# Mutating a nanobody against a Paenibacillus HTH LytTR-type domain-containing protein

The target, an HTH LytTR-type domain-containing protein from Paenibacillus: MQQYLSVTKDIEGESGIVSLDGKDIIFLEWSGRLARLLVHTLDHTYYTMGTMKYWTTVLNNSDYRFEIVDRNNAVNVDRIKRLDPILCKAYFEDNLNKNSKYCTMAINRYRKLEREIVTSNPSIIVT

The starting nanobody, numbered sequentially along its chain: QVQLVQSGGGLVQAGGSLRLSCAASVRISNTTKRGWYRQAPGKQRELVADIFGRGRTNYADSGKGRFTISRDNAKNTVYLQMNRLKPEDTAVYYCHAFDLVSLDGEAWGQGTQVTVSS

The predicted pose of the binder on its target:
């Protein structure tokens, strides 16, 4: 079953309500400077209010698998396509370019995630 | 800190079955992944199965089709049912809990020996 979030395209909500399919979210990012939760998809960044823990909990009880991987980031584990062990990054596309989005992780969370992902999804590229 | 207490295990003939249990000291939310790892002598600890969320399960290829993970939230307990056991399943089995929405929420059980004789 598809699950939708109500988000905005801008910080102040001038876009009005945008319904975002939860499957398209690649990661969540808390921005203290903006006081907003950034909801990242491959091509866009959307905004909502609330904490990263709250929204990660909501999504995980809606059949998604998000993992908080540092103080500001929660990654959609099912959307990961590549991992970078040197910089502790997750990428969400097979063919990377200079504009490809990534999610950073604390070293200890990166290591745990890498071990678990390789078992559950052997098609993940670690480079 | 969550404490995980294992029971079950032991010696069984090939083709037999065992059920492992892992009880948690406190209630564990569904945002915590519960699972089982195993470690044979001279090998690295490897995932066997886990359960998460509303019951989403994941199985390593080595036990897929033979092993079933389940949980009883009222008892704070997860189970691993192991059927059609093979000598290569011989290992120490560890239960695991990992909180996906916390930066600090990992726990391991004490380990249970499973030995499968031919």
């Amino acid at each position: 079953m598809q699950q939708y979030l109500s988000v905005t395209k801008d910080i102040e909500g001038e876009s009005g309500i945008v319904s975002l399919d939860g499957k398209d979210i690649i990661f969540l990012e808390w921005s203290g400077r903006l006081a907003r939760l950034l909801v990242h998809t491959l091509d866009h960044t959307y905004y909502t209010m609330g904490t990263m823990k709250y929204w990660t909990t909501v999504l995980n009880n809606s059949d998604y698998r998000f993992e908080i991987v540092d103080r500001n980031n929660a990654v959609n584990v099912d959307r990961i396509k590549r991992l970078d062990p040197i910089l502790c990054k997750a990428y969400f596309e097979d063919n990377l370019n200079k504009n490809s989005k990534y999610c950073t992780m604390a070293i200890n969370r990166y290591r745990k995630l890498e071990r678990e992902i390789v078992t559950s999804n052997p098609s993940i590229i670690v480079t | 800190q969550v404490q995980l207490v294992q029971s079950g295990g032991g010696l069984v003939q090939a083709g037999g079955s065992l059920r492992l249990s892992c009880a948690a000291s406190v209630r564990i939310s569904n945002t915590t992944k519960r699972g089982w790892y195993r470690q044979a002598p001279g090998k690295q600890r490897e995932l066997v199965a886990d359960i998460f969320g509303r019951g989403r399960t994941n199985y390593a290829d080595s036990g897929k089709g033979r092993f079933t993970i389940s949980r009883d939230n009222a008892k704070n307990t997860v189970y691993l049912q192991m059927n059609r056991l093979k000598p290569e399943d011989t290992a120490v089995y560890y239960c695991h809990a990992f909180d996906l929405v916390s930066l600090d929420g990992e726990a391991w059980g004490q380990g249970t020996q499973v030995t499968v004789s031919s």

All structures and binding effects here are computed predictions, not measurements.

## Ser102 to Asn

The backbone of binder Ser102, in CDR3, hydrogen-bonds to target Arg109. Would Asn mature affinity?

No, predicted affinity erodes, and Ser stays. The candidate cannot be placed reliably on the target, leaving the cause unclear.

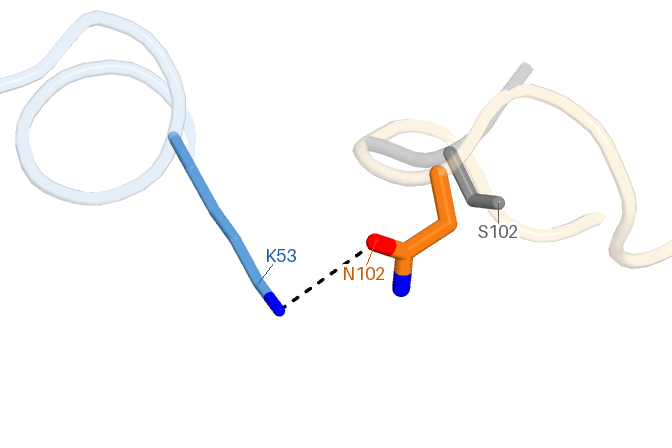
Ser102 (gray) to Asn (orange), with target Lys53 (blue). In every panel, a dashed line is a polar contact in that particular model; only those that persist from model to model count as bonds in the text.

## Phe52 to Ser

In CDR2, Phe52 rests against target Asn60 and Arg65. How does Ser affect the bound state?

The modelled complex is destabilised, so Phe remains. No dependable pose emerges, but the ring's broad packing surface is probably missed.

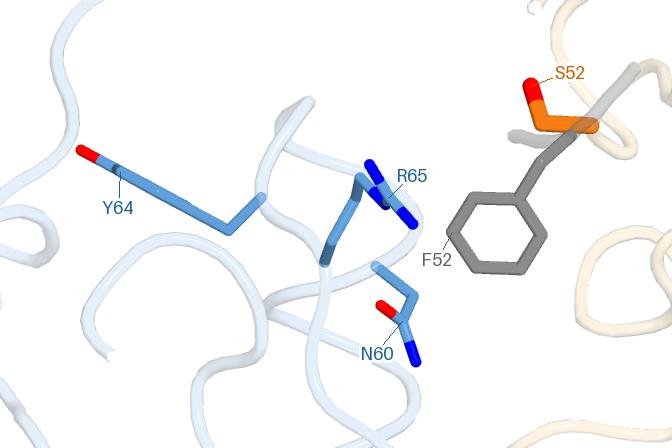
Phe52 to Ser, with target Asn60, Tyr64 and Arg65.

## Lys33 to Thr, Gly53 to Ala, Val101 to Arg

CDR1's Lys33 salt-bridges target Glu116, CDR2's Gly53 grazes target Asn60, and CDR3's Val101 contacts target Lys53 and Thr56. What is the verdict on Thr, Ala and Arg, respectively?

Very unfavourable; predicted binding falls sharply, and none is kept. The pose is uncertain, though a lost salt bridge and added positive charge near target Lys53 could both contribute.

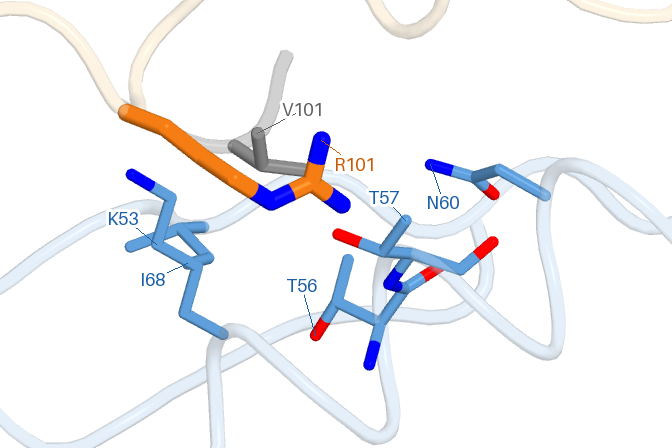
Val101 to Arg, overlaid on the earlier pose, with target Lys53 and Thr56.

## Leu100 to Met

CDR3's Leu100 lies against target Glu67 and shares a backbone hydrogen bond with target Ile68. True or false: the Met candidate and the running best bind about equally?

False; it is predicted to bind better and becomes the running best. Both contacts persist, while binder Phe98 reaches Glu67 and binder Glu106 loses its salt bridge to target Lys112. The unbranched side chain may fit more easily.

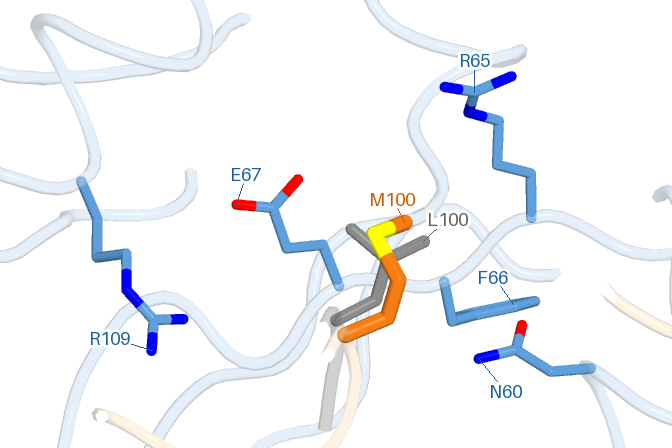
Leu100 to Met, with target Phe66 and Glu67.

## Val101 to Gln

Binder Val101 touches target Lys53 and Thr56. Is Gln an affinity-maturing mutation?

No, predicted affinity stays flat, and Val is retained. Gln touches target Thr56 and Thr57, apparently an even trade.

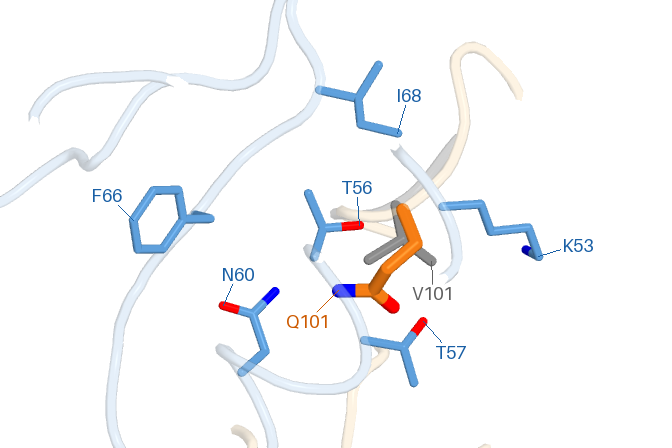
Val101 to Gln, with target Lys53, Thr56 and Thr57.

## Leu103 to Phe

CDR3's Leu103 nestles among target Ile68, Asp70, Arg71 and Arg109. What does Phe do to the bound state?

It destabilises the predicted complex and is dropped. The candidate's placement is unreliable; the ring may be too bulky here.

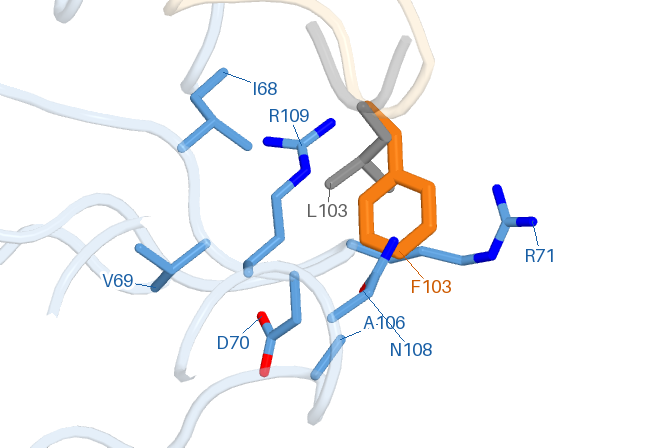
Leu103 to Phe, with target Ile68, Asp70 and Arg109.

## Thr31 to Asn

CDR1's Thr31 leans on target Thr57. What verdict does Asn earn?

Favourable; predicted binding rises, and Asn is carried forward. Its amide adds a hydrogen bond to Thr57 while keeping the packing, a plausible cause. Among other shifts, binder Lys33 gains a salt bridge to target Glu67.

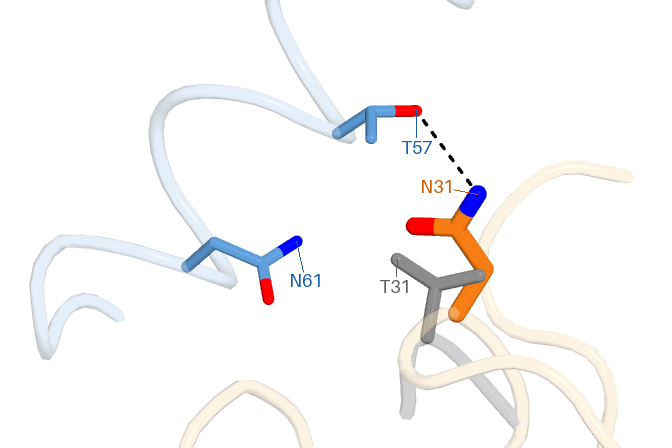
Thr31 to Asn, with target Thr57 and Asn61.

## Ser102 to Asn, alongside Asn31 and Met100

Binder Ser102 still bonds to target Arg109 through its backbone. Is it true that the Asn candidate roughly matches this running best?

True, predicted binding is about equal, and Ser stays. The backbone bond survives. The same mutation was harmful earlier, so its effect seems to depend on the surrounding design.

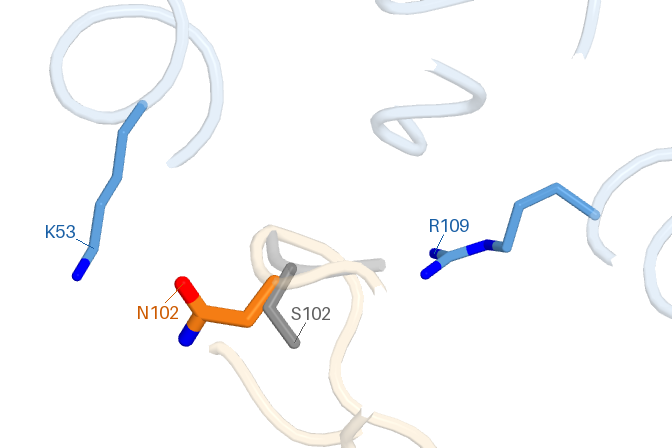
Ser102 to Asn, with target Lys53 and Arg109.

## Lys33 to Arg, Val101 to Gln

Binder Lys33 salt-bridges target Glu67 and Glu116, while binder Val101 meets target Lys53 and Thr56. Would Arg and Gln together mature affinity?

Yes, predicted affinity improves, and both are kept. Arg33 retains the bridges and touches target Arg65. Gln101 hydrogen-bonds to the target's Thr56, Thr57 and Lys53 backbone. An amide seems suited to this polar patch, but Gln alone was neutral earlier, so neither mutation takes sole credit.

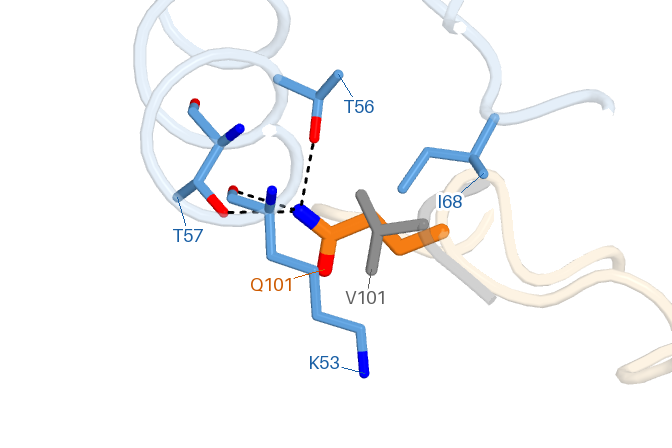
Val101 to Gln, with target Lys53, Thr56, Thr57 and Ile68.

## Arg33 to Gln, Phe98 to Ser, Leu103 to Ile

Binder Arg33 bridges those glutamates but sits near positive target Arg65. CDR3's Phe98 contacts target Arg109 and Lys112, and binder Leu103 contacts target Ile68, Val69, Asp70 and Arg109. How do Gln, Ser and Ile affect the bound state?

The modelled complex is stabilised, and all three join the running best. Gln33 hydrogen-bonds to target Lys112 and Glu116, Ser98 bonds to target Arg109, and Ile103 trades target Ile68 for Ala106. Framework Tyr37 gains bonds to target Arg115 and Glu116. Neutral polar groups may suit this mixed-charge surface, though their contributions are not separated.

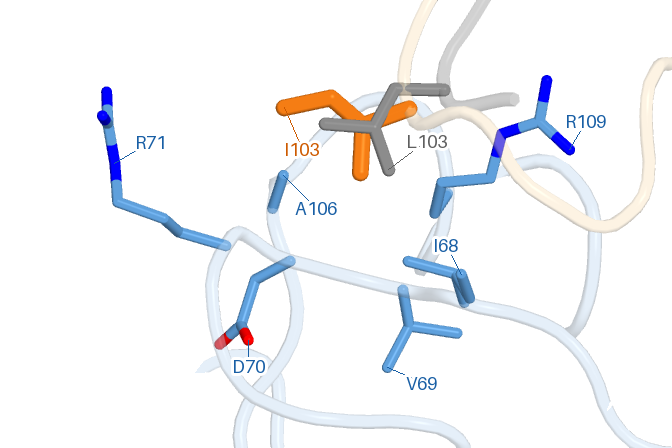
Leu103 to Ile, with target Val69, Asp70 and Ala106.

## Asn58 to Lys, Met100 to Gln, Gly105 to Asp

CDR2's Asn58 has no lasting target contact, binder Met100 engages target Glu67 and Ile68, and CDR3's Gly105 brushes target Arg109. What is the verdict on Lys, Gln and Asp?

Strongly unfavourable; predicted binding plunges, and all are discarded. Gln100 keeps Met's contacts, while Lys58 and Asp105 only skim the target. Losses elsewhere, including binder Tyr37's bond to target Glu116, do not clearly explain so large a drop.

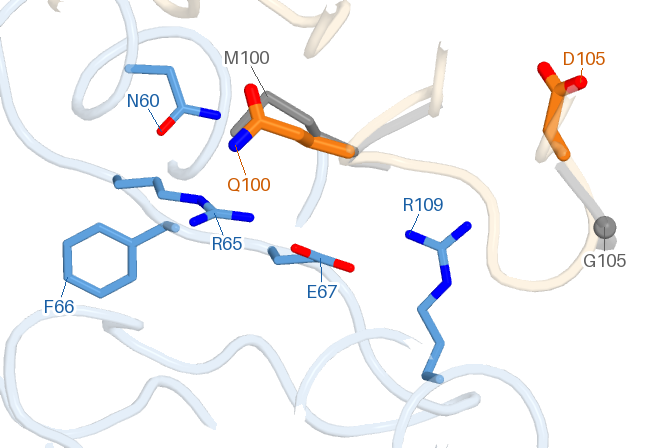
Met100 to Gln and Gly105 to Asp, with target Glu67 and Arg109.

## Ile103 to Leu

Binder Ile103 sits against target Val69, Asp70, Ala106 and Arg109. True or false: restoring Leu leaves binding about equal?

True, according to the prediction, and Ile stays. Leu regains target Ile68 but loses packing with Ala106 and Arg109. The earlier three-mutation gain therefore probably came from binder position 33, 98 or both.

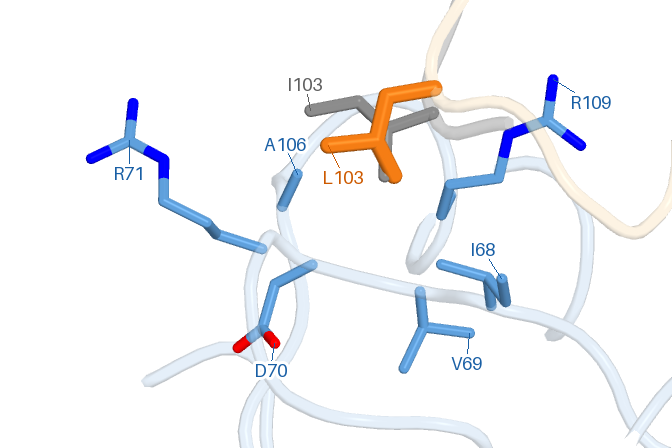
Ile103 to Leu, with target Ile68, Val69 and Asp70.

## Asn30 to Leu, Ser98 to Ala, Gly105 to Ser

CDR1's Asn30 hydrogen-bonds to target Asn61, and binder Ser98 to target Arg109, which binder Gly105 grazes. Would Leu, Ala and Ser mature affinity?

No, predicted affinity erodes severely, and the running best stands. Leu30 and Ala98 lose those bonds, and Ser105 only brushes Arg109. Removing the polar groups probably matters, though no mutation is isolated.

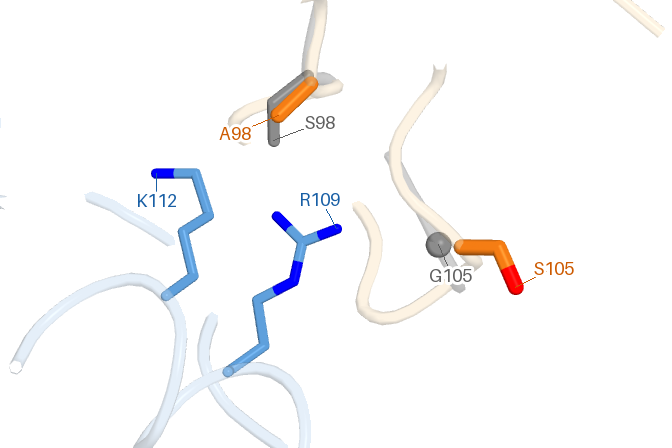
Ser98 to Ala and Gly105 to Ser, with target Arg109 and Lys112.

## Gly105 to Tyr, Glu106 to Gln

Binder Gly105 skims target Arg109, while its neighbour Glu106 touches target Lys112 and salt-bridges target Arg115. How does the bound state respond to Tyr and Gln?

It is greatly destabilised in the model, so neither is kept. Tyr105's backbone bonds to Arg109, but Gln106 disengages. The lost salt bridge, the loss of glycine's flexibility, or both may be responsible.

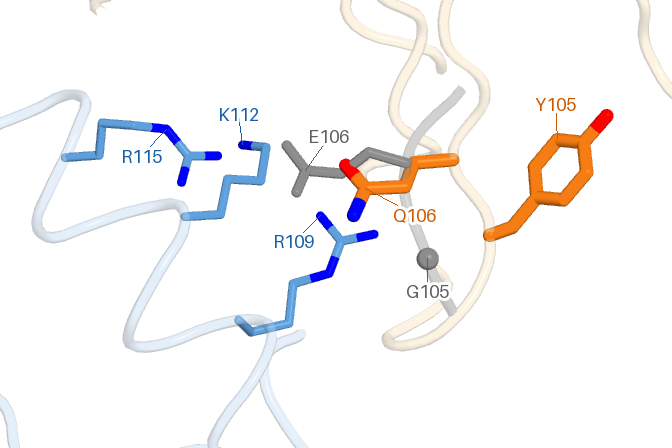
Gly105 to Tyr and Glu106 to Gln, with target Arg109, Lys112 and Arg115.

## Asn31 to Asp, Gln101 to Leu

Binder Asn31 and Gln101 both hydrogen-bond to target Thr57, and Gln101 also to target Lys53 and Thr56. What verdict do Asp and Leu earn?

Unfavourable; predicted binding declines, and both amides stay. Asp31 keeps its bond, whereas Leu101 merely rests against target Thr56 and Ile68. Its missing hydrogen bonds are a likely cost, though Asp's charge may contribute.

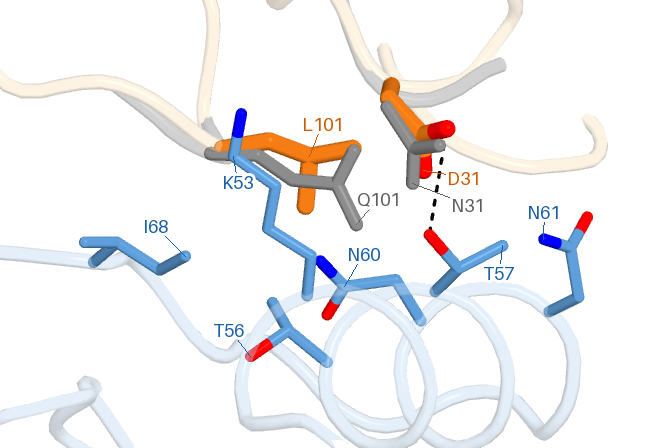
Asn31 to Asp and Gln101 to Leu, with target Thr56, Thr57 and Ile68.

## Met100 to Arg

Binder Met100 contacts target Glu67 and pairs with the backbone of target Ile68. Is it true that Arg serves about equally well?

False; predicted binding is weaker, and Met remains. Arg adds salt bridges to target Glu67 and Glu116 but approaches target Arg65 and Lys112, and binder Tyr37 loses its hydrogen bonds. Repulsion and disruption may outweigh the new bridges.

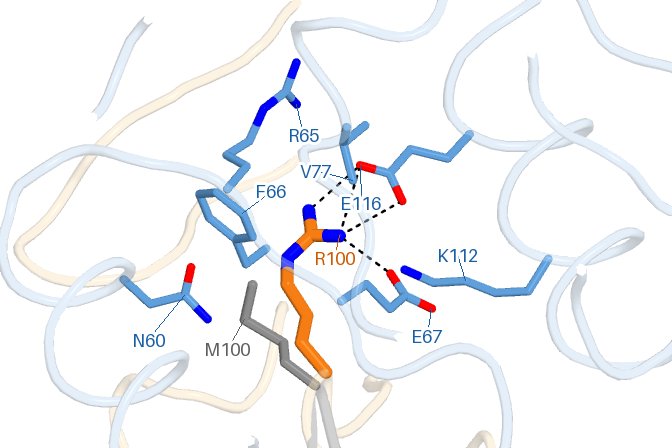
Met100 to Arg, with target Arg65, Glu67, Lys112 and Glu116.

## Ser98 to His

Binder Ser98 hydrogen-bonds to target Arg109 and touches target Lys112. Would His mature affinity?

No, predicted affinity erodes, and Ser stays. His bonds to both residues, so its own contacts do not explain the decline. Its bulk may disturb the loop, since binder Asp99 loses a backbone bond to Arg109.

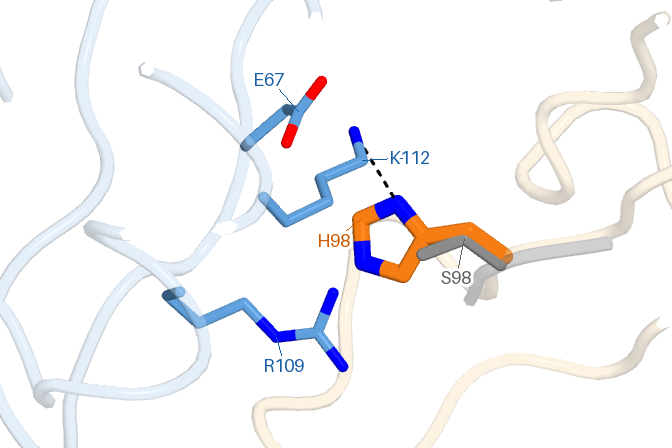
Ser98 to His, with target Glu67, Arg109 and Lys112.

## What does this target want from a binder?

The overall best design carries Asn31, Gln33, Ser98, Met100, Gln101 and Ile103. Its interface is confidently modelled, and it is predicted to bind far better than the start.

Its sequence: QVQLVQSGGGLVQAGGSLRLSCAASVRISNNTQRGWYRQAPGKQRELVADIFGRGRTNYADSGKGRFTISRDNAKNTVYLQMNRLKPEDTAVYYCHASDMQSIDGEAWGQGTQVTVSS

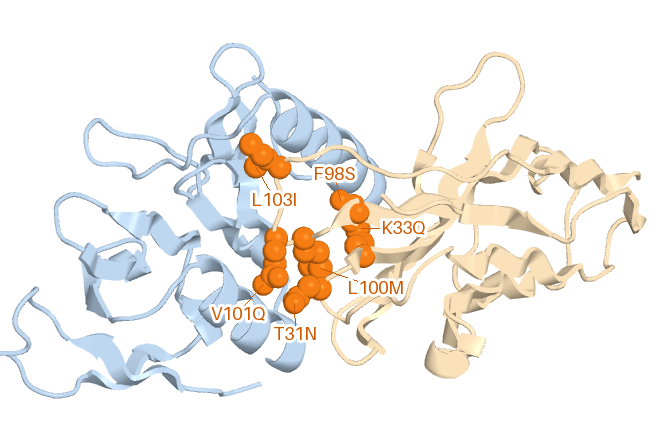
The final complex, with the target pale blue, the binder pale orange and mutated side chains as orange spheres.

The predictions favour a CDR3 that pairs backbones with target Ile68, with Met at binder position 100 and Ile or Leu at 103. They also favour neutral hydrogen-bonding groups: Asn31 and Gln101 facing the target helix around Thr57, and Gln33 with a small Ser98 facing target Arg109, Lys112 and Glu116. Much of that support comes from combined mutations.

Binder Phe52 appears worth preserving, as do Tyr37's hydrogen bonds and, less certainly, Asn30, Gly105 and Glu106. The predictions disfavour rings at binder positions 98 and 103, Arg at 100, and mutation sets that replace hydrogen-bonding side chains with hydrophobic ones. Where the target's positive and negative charges lie side by side, extra salt bridges need not improve predicted binding.